The target is the bacterial protein F165.

Target sequence: MTGRQDIVVSDDQIQVVVNRQNSQRPQQLYRNLQRLGIRNVHFIPLLEHDRNGMLTEDSLCSADWGRFLNSVFDIWVREDIQRISVRLFG

Starting binder: NVVVLKDKDDDYDVSVAFDDELLIIKIKAKKSVTVNVKVKDAKGKVMKRTVELSPDVPTVTILLGLSDSKELEVTITSDDGSYNRKFTLNQ

Modelled complex:
Amino acid sequence: MTGRQDIVVSDDQIQVVVNRQNSQRPQQLYRNLQRLGIRNVHFIPLLEHDRNGMLTEDSLCSADWGRFLNSVFDIWVREDIQRISVRLFG
Amino acid sequence: NVVVLKDKDDDYDVSVAFDDELLIIKIKAKKSVTVNVKVKDAKGKVMKRTVELSPDVPTVTILLGLSDSKELEVTITSDDGSYNRKFTLNQ
Repeated sequence: MTGRQDIVVSDDQIQVVVNRQNSQRPQQLYRNLQRLGIRNVHFIPLLEHDRNGMLTEDSLCSADWGRFLNSVFDIWVREDIQRISVRLFG
Repeated sequence: NVVVLKDKDDDYDVSVAFDDELLIIKIKAKKSVTVNVKVKDAKGKVMKRTVELSPDVPTVTILLGLSDSKELEVTITSDDGSYNRKFTLNQ
């Protein structure tokens, strides 16, 4: 039962959390979304503060966010513009 | 490899999976509810998200691309107290 076809995400409200680490690997992250059969995605930039009010190490700065989105857009427009809906791209 | 942990009762159907560096959290609720999702690794908190579920939007899937952590703890709680579950994942 476990491990086979248990991950069905194609019709869900799909929120992909983007942090500092995974923003550096946009192609790998996007390929994983394709493998999972995702048809509708909303990327969410991680912005969290620790108990001292400082951004956590995993939080995503604006420059990395922009680079991530540009990289994903380039793949998406070539491969999936008619198959996968990305909220930010239309 | 894929690790999948599931929890289902009358009001909730929840799965937490770890697949090729992705943490995948799927939550379905049969009522209007606010759900808090917290993910911790051995170093501390990695993510916290609050989501609203309702009959119009009954399901959310949260994907988190991963650090190199070998252990993750996912805690899912509802604001109304009707759901509280902790999942431990090892890879």

All structures and binding effects described here come from computation, not experiment.

## Mutant 1: Position 26

Lys26Leu replaces a binder side chain that hydrogen-bonds to the backbone of target Val8. The mutant ranks lower than the baseline, here the starting binder. It cannot be placed reliably on the target, perhaps because leucine's side chain cannot make that bond.

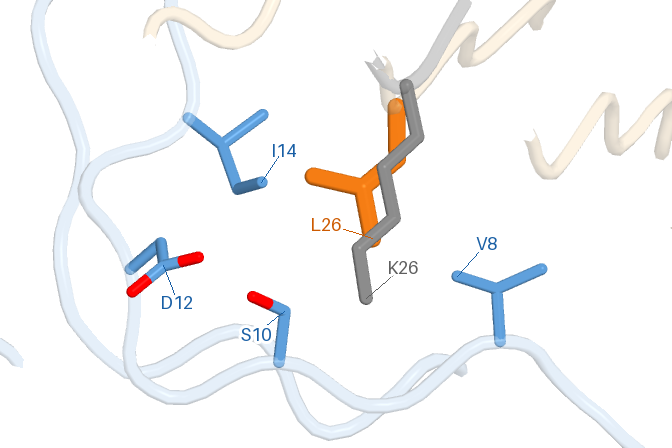
Lys26Leu near target Val8 and Ser10, with the old side chain gray, the new one orange and target residues blue. Dashes in these pictures mark polar contacts in a single prediction; the text follows the consensus of the predictions, so the two can differ.

## Mutant 2: Positions 26 and 62

Lys26Leu + Ile62Phe also changes a residue that grazes target Gln15 and Val17. The pair is predicted to diminish binding. Placement is again uncertain, so phenylalanine does not rescue Leu26.

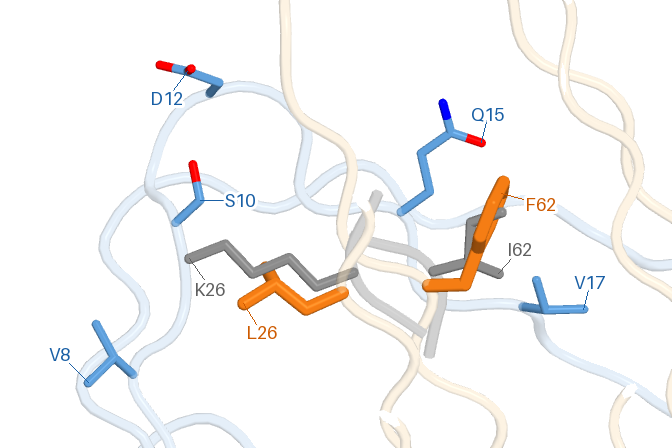
Lys26Leu + Ile62Phe near target Val8, Gln15 and Val17.

## Mutant 3: Positions 2, 17, 48 and 61

Next comes Val2Pro + Ala17Gly + Lys48Tyr + Thr61Glu. Val2 brushes target Gly3 and Ile7, Ala17 rests on Ile7, and Lys48's backbone bonds to target Glu48. Thr61 pairs backbones with target Gln13 and Gln15 and contacts Ile14.

This mutant ranks far lower, and no dependable complex emerges. Glycine and glutamate may weaken the binder's strands, but no replacement is isolated.

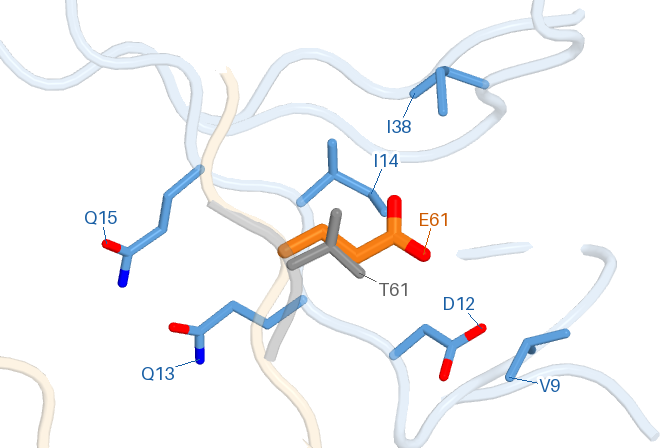
Thr61Glu near target Gln13, Ile14 and Gln15.

## Mutant 4: Position 66

Leu66Gly alters a binder loop residue whose backbone hydrogen-bonds to target Gln21 and Arg25. It is predicted to diminish binding, and the binding mode becomes unclear. Glycine retains those backbone groups but may make the loop too flexible.

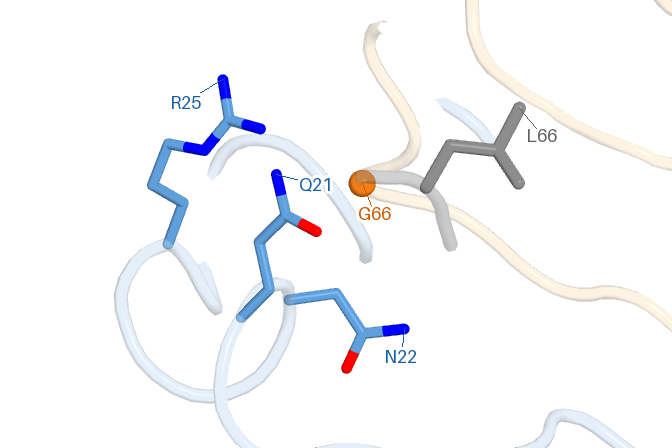
Leu66Gly near target Gln21, Asn22 and Arg25.

## Mutant 5: Positions 21 and 49

In Glu21Thr + Arg49Leu, the original glutamate forms a salt bridge with target Arg25 and bonds to Gln28; the arginine bonds to target Gln15 and lies against Ile44. The result ranks lower, without a trustworthy placement. Losing either set of polar contacts could be responsible.

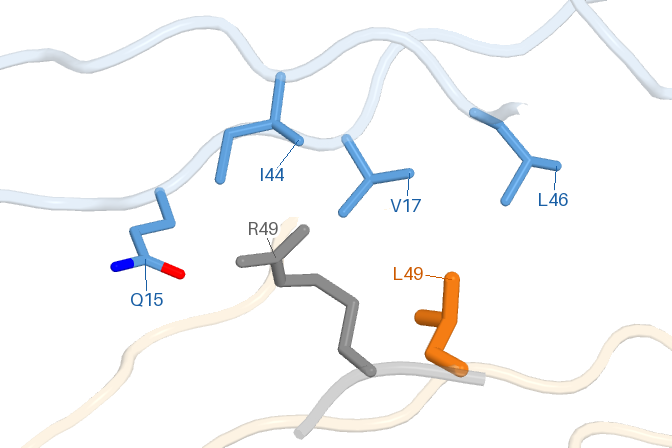
Arg49Leu near target Gln15 and Ile44.

## Mutant 6: Positions 26, 48, 61 and 65

Lys26Leu + Lys48Asp + Thr61Leu + Gly65Phe revisits the contacts with target Val8, Glu48 and the Gln13–Gln15 strand, and changes a glycine skimming target Val17, Asn19 and Asn22. It ranks lower, with its position unresolved. Leu26 is already unfavorable alone, so the other replacements are hard to judge.

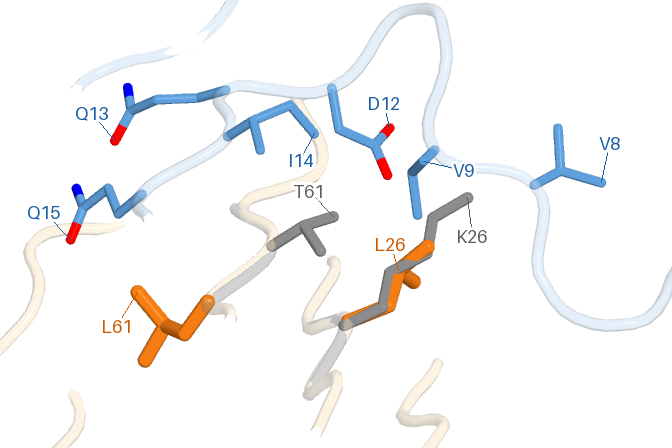
Thr61Leu and Lys26Leu laid onto the baseline pose, near target Val8 and Ile14.

## Mutant 7: Positions 26 and 60

Lys26Thr + Val60Thr replaces the lysine bonded to target Val8 and a valine resting against target Gln15. The combination is predicted to boost binding greatly and becomes the baseline.

Thr26 keeps the bond to Val8's backbone and also nestles against that residue. Thr60 hydrogen-bonds to target Gln13's backbone and side chain, while binder Ser15, Thr59 and Thr61 gain contacts with target Val8 or Ser10. Threonine probably helps by combining a strand-friendly branched shape with a hydroxyl, though the two replacements cannot be credited separately.

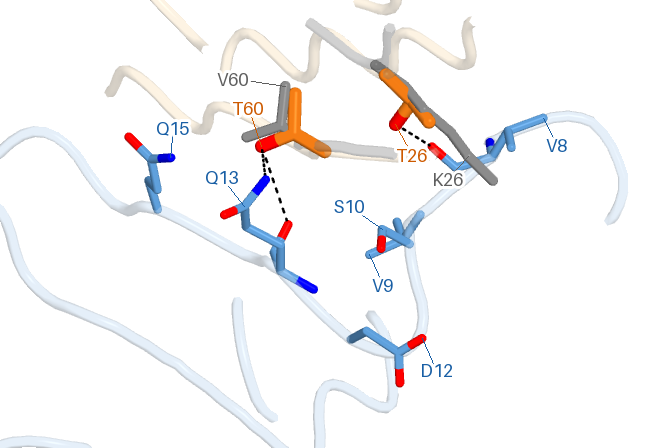
Lys26Thr + Val60Thr near target Val8, Gln13 and Gln15.

## Mutant 8: Positions 22 and 66

Leu22Phe + Leu66Tyr enlarges two binder leucines, the first touching target Asn32, the second now contacting Gln21, Arg25, Gln28 and Leu29. The mutant ranks much lower.

Phe22 reaches target Leu29, Asn32, Leu33 and Leu36, but Tyr66 makes no lasting contact, and binder Ser15 and Thr26 lose target Val8. Extra bulk may shift the binder, trading one patch for another.

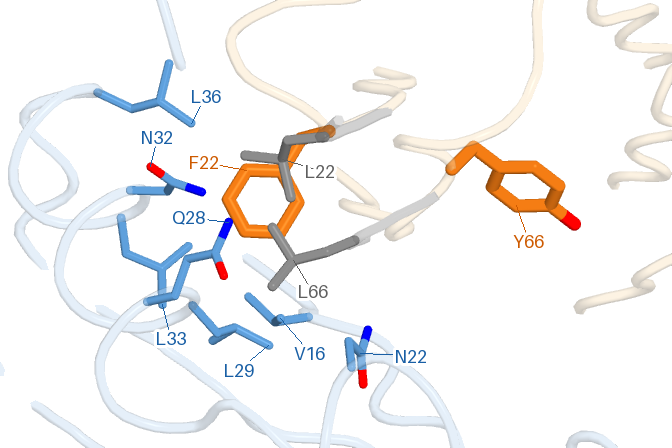
Leu22Phe + Leu66Tyr near target Leu29, Asn32, Leu33 and Leu36.

## Mutant 9: Positions 15 and 19

Before Ser15Val + Asp19Glu, the serine touches target Val8, and the aspartate contacts target Ile7 and forms salt bridges with Arg4 and Arg35. The pair is predicted to diminish binding sharply.

Val15 has no stable partner, Glu19 lacks the salt bridges, and binder Thr61 loses target Val9 and Ser10. A loosened hold on this target loop is a plausible cause.

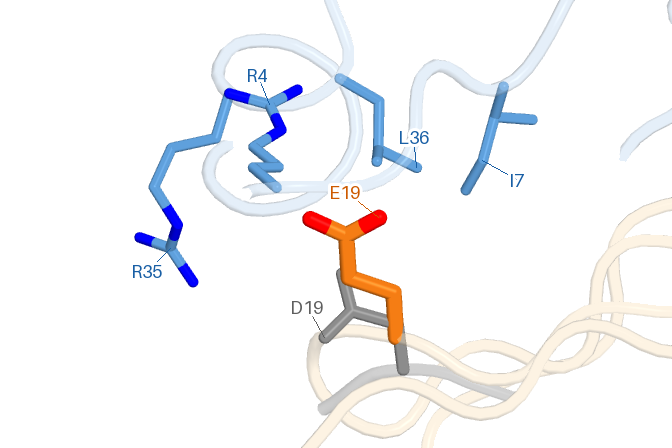
Asp19Glu near target Arg4, Ile7 and Arg35.

## Mutant 10: Position 24

Ile24Leu reshapes a binder side chain seated against target Ile7 and Leu36. It ranks lower. Leu24 only brushes Ile7 and Val9, and binder Ser15 and Thr26 let go of target Val8. Since these residues are isomers, the branching pattern probably matters.

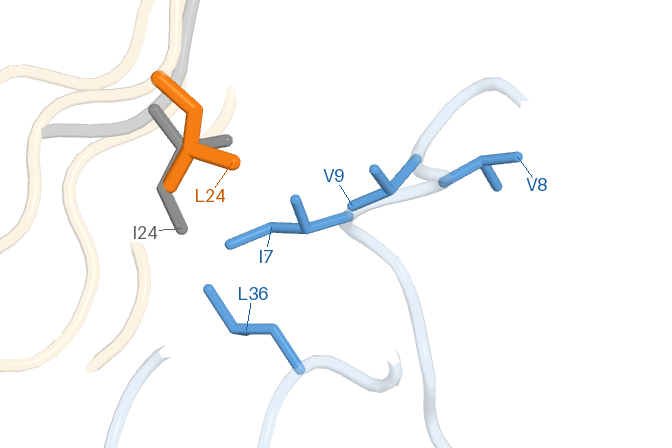
Ile24Leu near target Ile7, Val8, Val9 and Leu36.

## Mutant 11: Positions 2 and 45

Val2Asn + Lys45Glu changes a valine now against target Ile7 and a lysine now salt-bridged to target Asp58. Predicted binding is essentially unchanged, and the baseline stays.

Asn2 makes only glancing contacts, and Glu45 sits near the like-charged target Glu48. Both positions seem tolerant, although new contacts from binder Met47 and Leu63 may compensate.

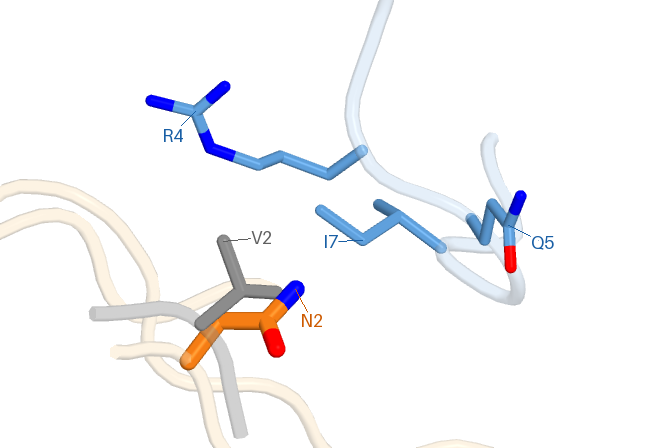
Val2Asn near target Arg4, Gln5 and Ile7.

## Mutant 12: Positions 19, 21, 26 and 60

Asp19Glu + Glu21Gly + Thr26Lys + Thr60Val alters the salt-bridge partners of target Arg4, Arg35 and Arg25, and reverts the threonines bonded to target Val8 and Gln13. The mutant ranks far lower and has no reliable placement. Undoing mutant 7 could explain much of the drop.

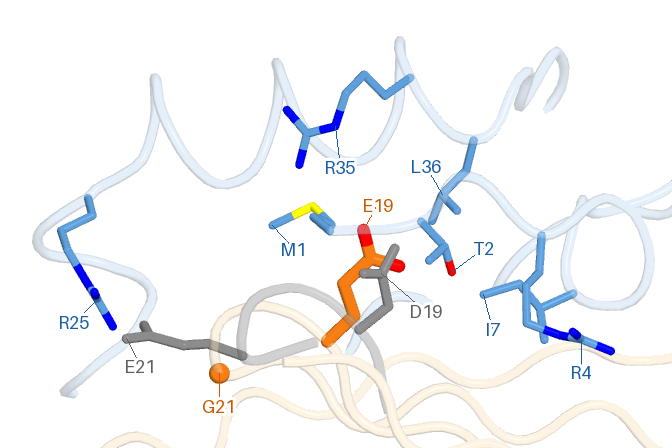
Asp19Glu and Glu21Gly near target Arg4, Arg25 and Arg35.

## Mutant 13: Position 63

Leu63Lys replaces a binder residue that pairs backbones with target Gln15 and Val17 and leans on Ile14 and Val16. This is predicted to diminish binding severely, leaving no credible complex. Burying a charge among hydrophobic side chains is the likely cost.

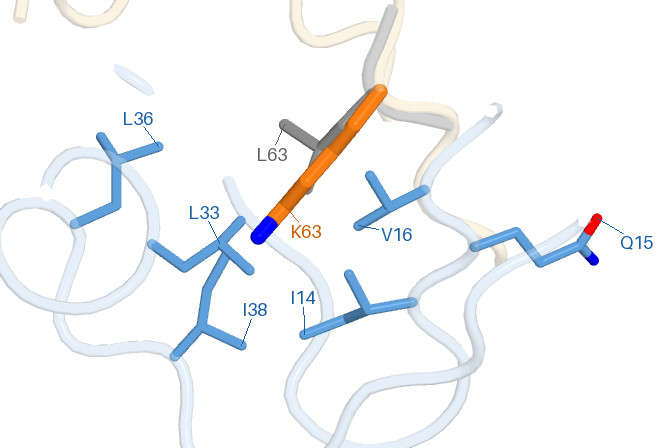
Leu63Lys laid onto the baseline pose, near target Ile14, Val16, Leu33 and Ile38.

## Mutant 14: Position 48

Lys48Thr shortens a binder residue that now scarcely reaches target Glu48. The mutant ranks higher and becomes the baseline.

Thr48's backbone bonds to Glu48, and binder Met47 settles against target Val17 and Leu46, although binder Lys45 loses its bridge to target Asp58. Because the new bond uses the backbone, threonine likely acts by steadying the strand.

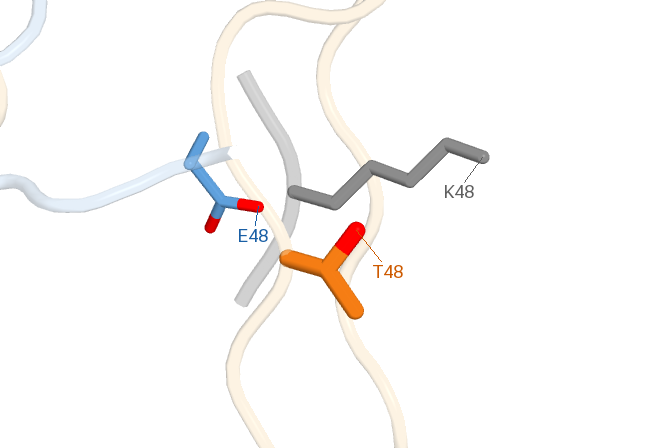
Lys48Thr beside target Glu48.

## Mutant 15: Positions 19, 45, 63 and 65

Consider Asp19Glu + Lys45Thr + Leu63Ile + Gly65Lys. In this baseline, Asp19 contacts target Ile7 and Arg35, and Lys45 forms a salt bridge with target Glu48. Leu63 pairs with the target strand and touches Val16 and Ile38, while Gly65's backbone bonds to target Asn19.

Together they are predicted to boost binding, and all are carried forward. Lys65 keeps the Asn19 bond, adds bonds to target Asn22 and Asn32, and lies along Leu29. Ile63 preserves the pairing and contacts target Val16 and Leu33. Glu19 rests on target Arg4 and Ile7, but neither it nor Thr45 retains a salt bridge.

New helix contacts may outweigh those losses, though no replacement is isolated. Glu19, also present in mutants 9 and 12, is evidently tolerable in this setting.

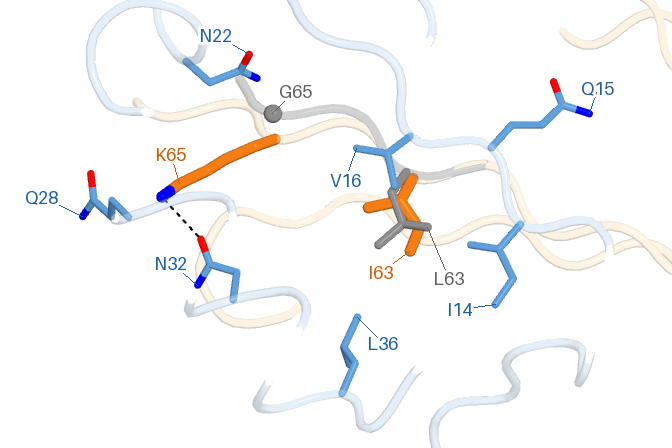
Leu63Ile and Gly65Lys near target Val16, Asn22 and Asn32.

## Mutant 16: Positions 49 and 57

Arg49Lys + Val57Leu changes the arginine contacting target Gln15 and Ile44 and a valine touching target Gln13. The pair ranks lower. Leu57 keeps its contact, and Lys49 still bonds to Gln15 but loses Ile44, suggesting that arginine's reach is useful.

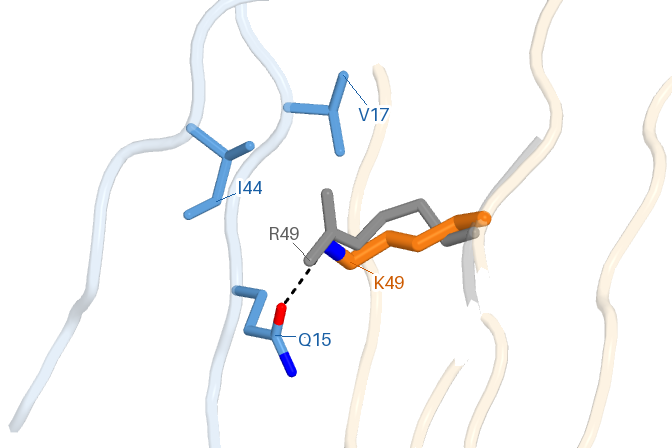
Arg49Lys near target Gln15, Val17 and Ile44.

## Mutant 17: Positions 22, 43, 45 and 49

In Leu22Phe + Lys43Tyr + Thr45Ile + Arg49Leu, the original Leu22 sits against target Asn32 and Leu36, and Arg49 holds target Gln15 and Ile44. Lys43 grazes target Glu57, and Thr45 grazes Glu48 and Thr56.

The combination ranks much lower and cannot be positioned with confidence. Phe22 and Leu49 are suspects, having appeared in earlier lower-ranking mutants.

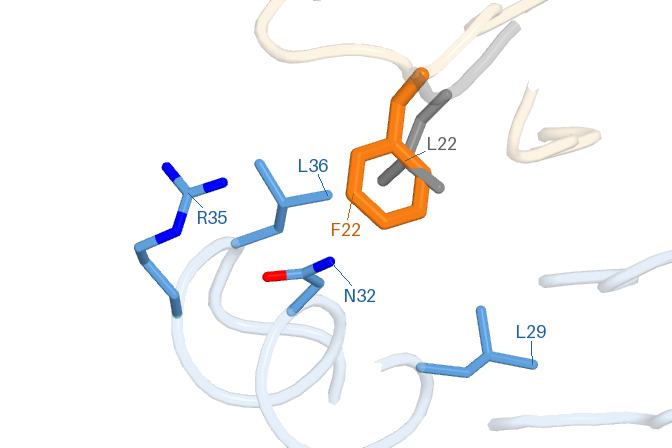
Leu22Phe near target Leu29, Asn32 and Leu36.

## Mutant 18: Position 22

Leu22Gln makes the binder's contact with target Asn32 and Leu36 polar. It is predicted to diminish binding strongly, and the placement becomes doubtful. An amide probably suits the hydrophobic surface of Leu36 poorly.

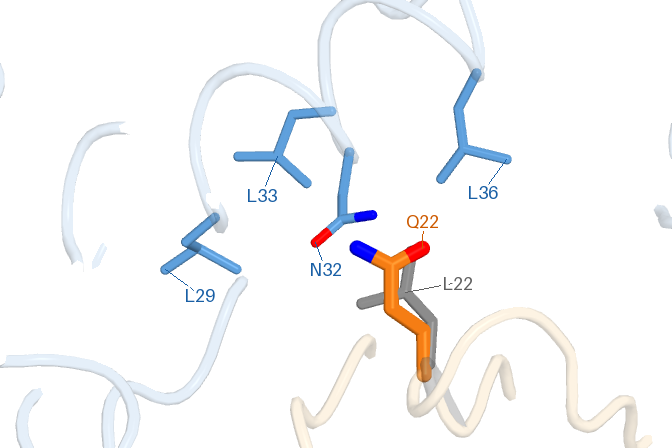
Leu22Gln laid onto the baseline pose, near target Asn32, Leu33 and Leu36.

## What the predictions favor

The best design is mutant 15, which ranks far higher than the start and has a confidently predicted interface. It carries Asp19Glu + Lys26Thr + Lys45Thr + Lys48Thr + Val60Thr + Leu63Ile + Gly65Lys.

Final binder: NVVVLKDKDDDYDVSVAFEDELLIITIKAKKSVTVNVKVKDAKGTVMTRTVELSPDVPTTTIILKLSDSKELEVTITSDDGSYNRKFTLNQ

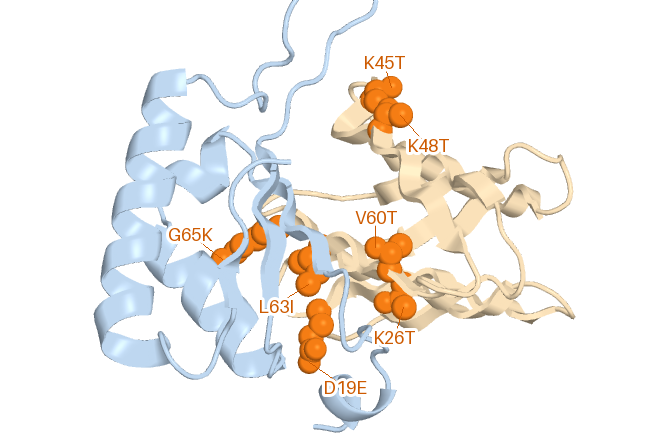
The final complex, with the target pale blue, the binder pale orange and side chains differing from the start as orange spheres.

The predictions favor a binder strand paired with target Gln13 through Val17, with threonine at 60 and 61 and an aliphatic side chain at 63. Around target Ile7, Val8 and Leu36, they favor binder Leu22, Ile24 and a compact hydrogen-bonding residue such as Thr26. Thr48 and Arg49 hold the side near target Ile44 and Glu48, while Lys65 reaches target Asn22 and Asn32. Binder positions 2 and 45 appear flexible, and several starting salt bridges seem dispensable.

The predictions argue against lysine at binder position 63, glutamine at 22, leucine at 24 or 26, and glycine at 66. Phenylalanine at 22 and replacements of Arg49 also look unfavorable, though they are tested only in combinations.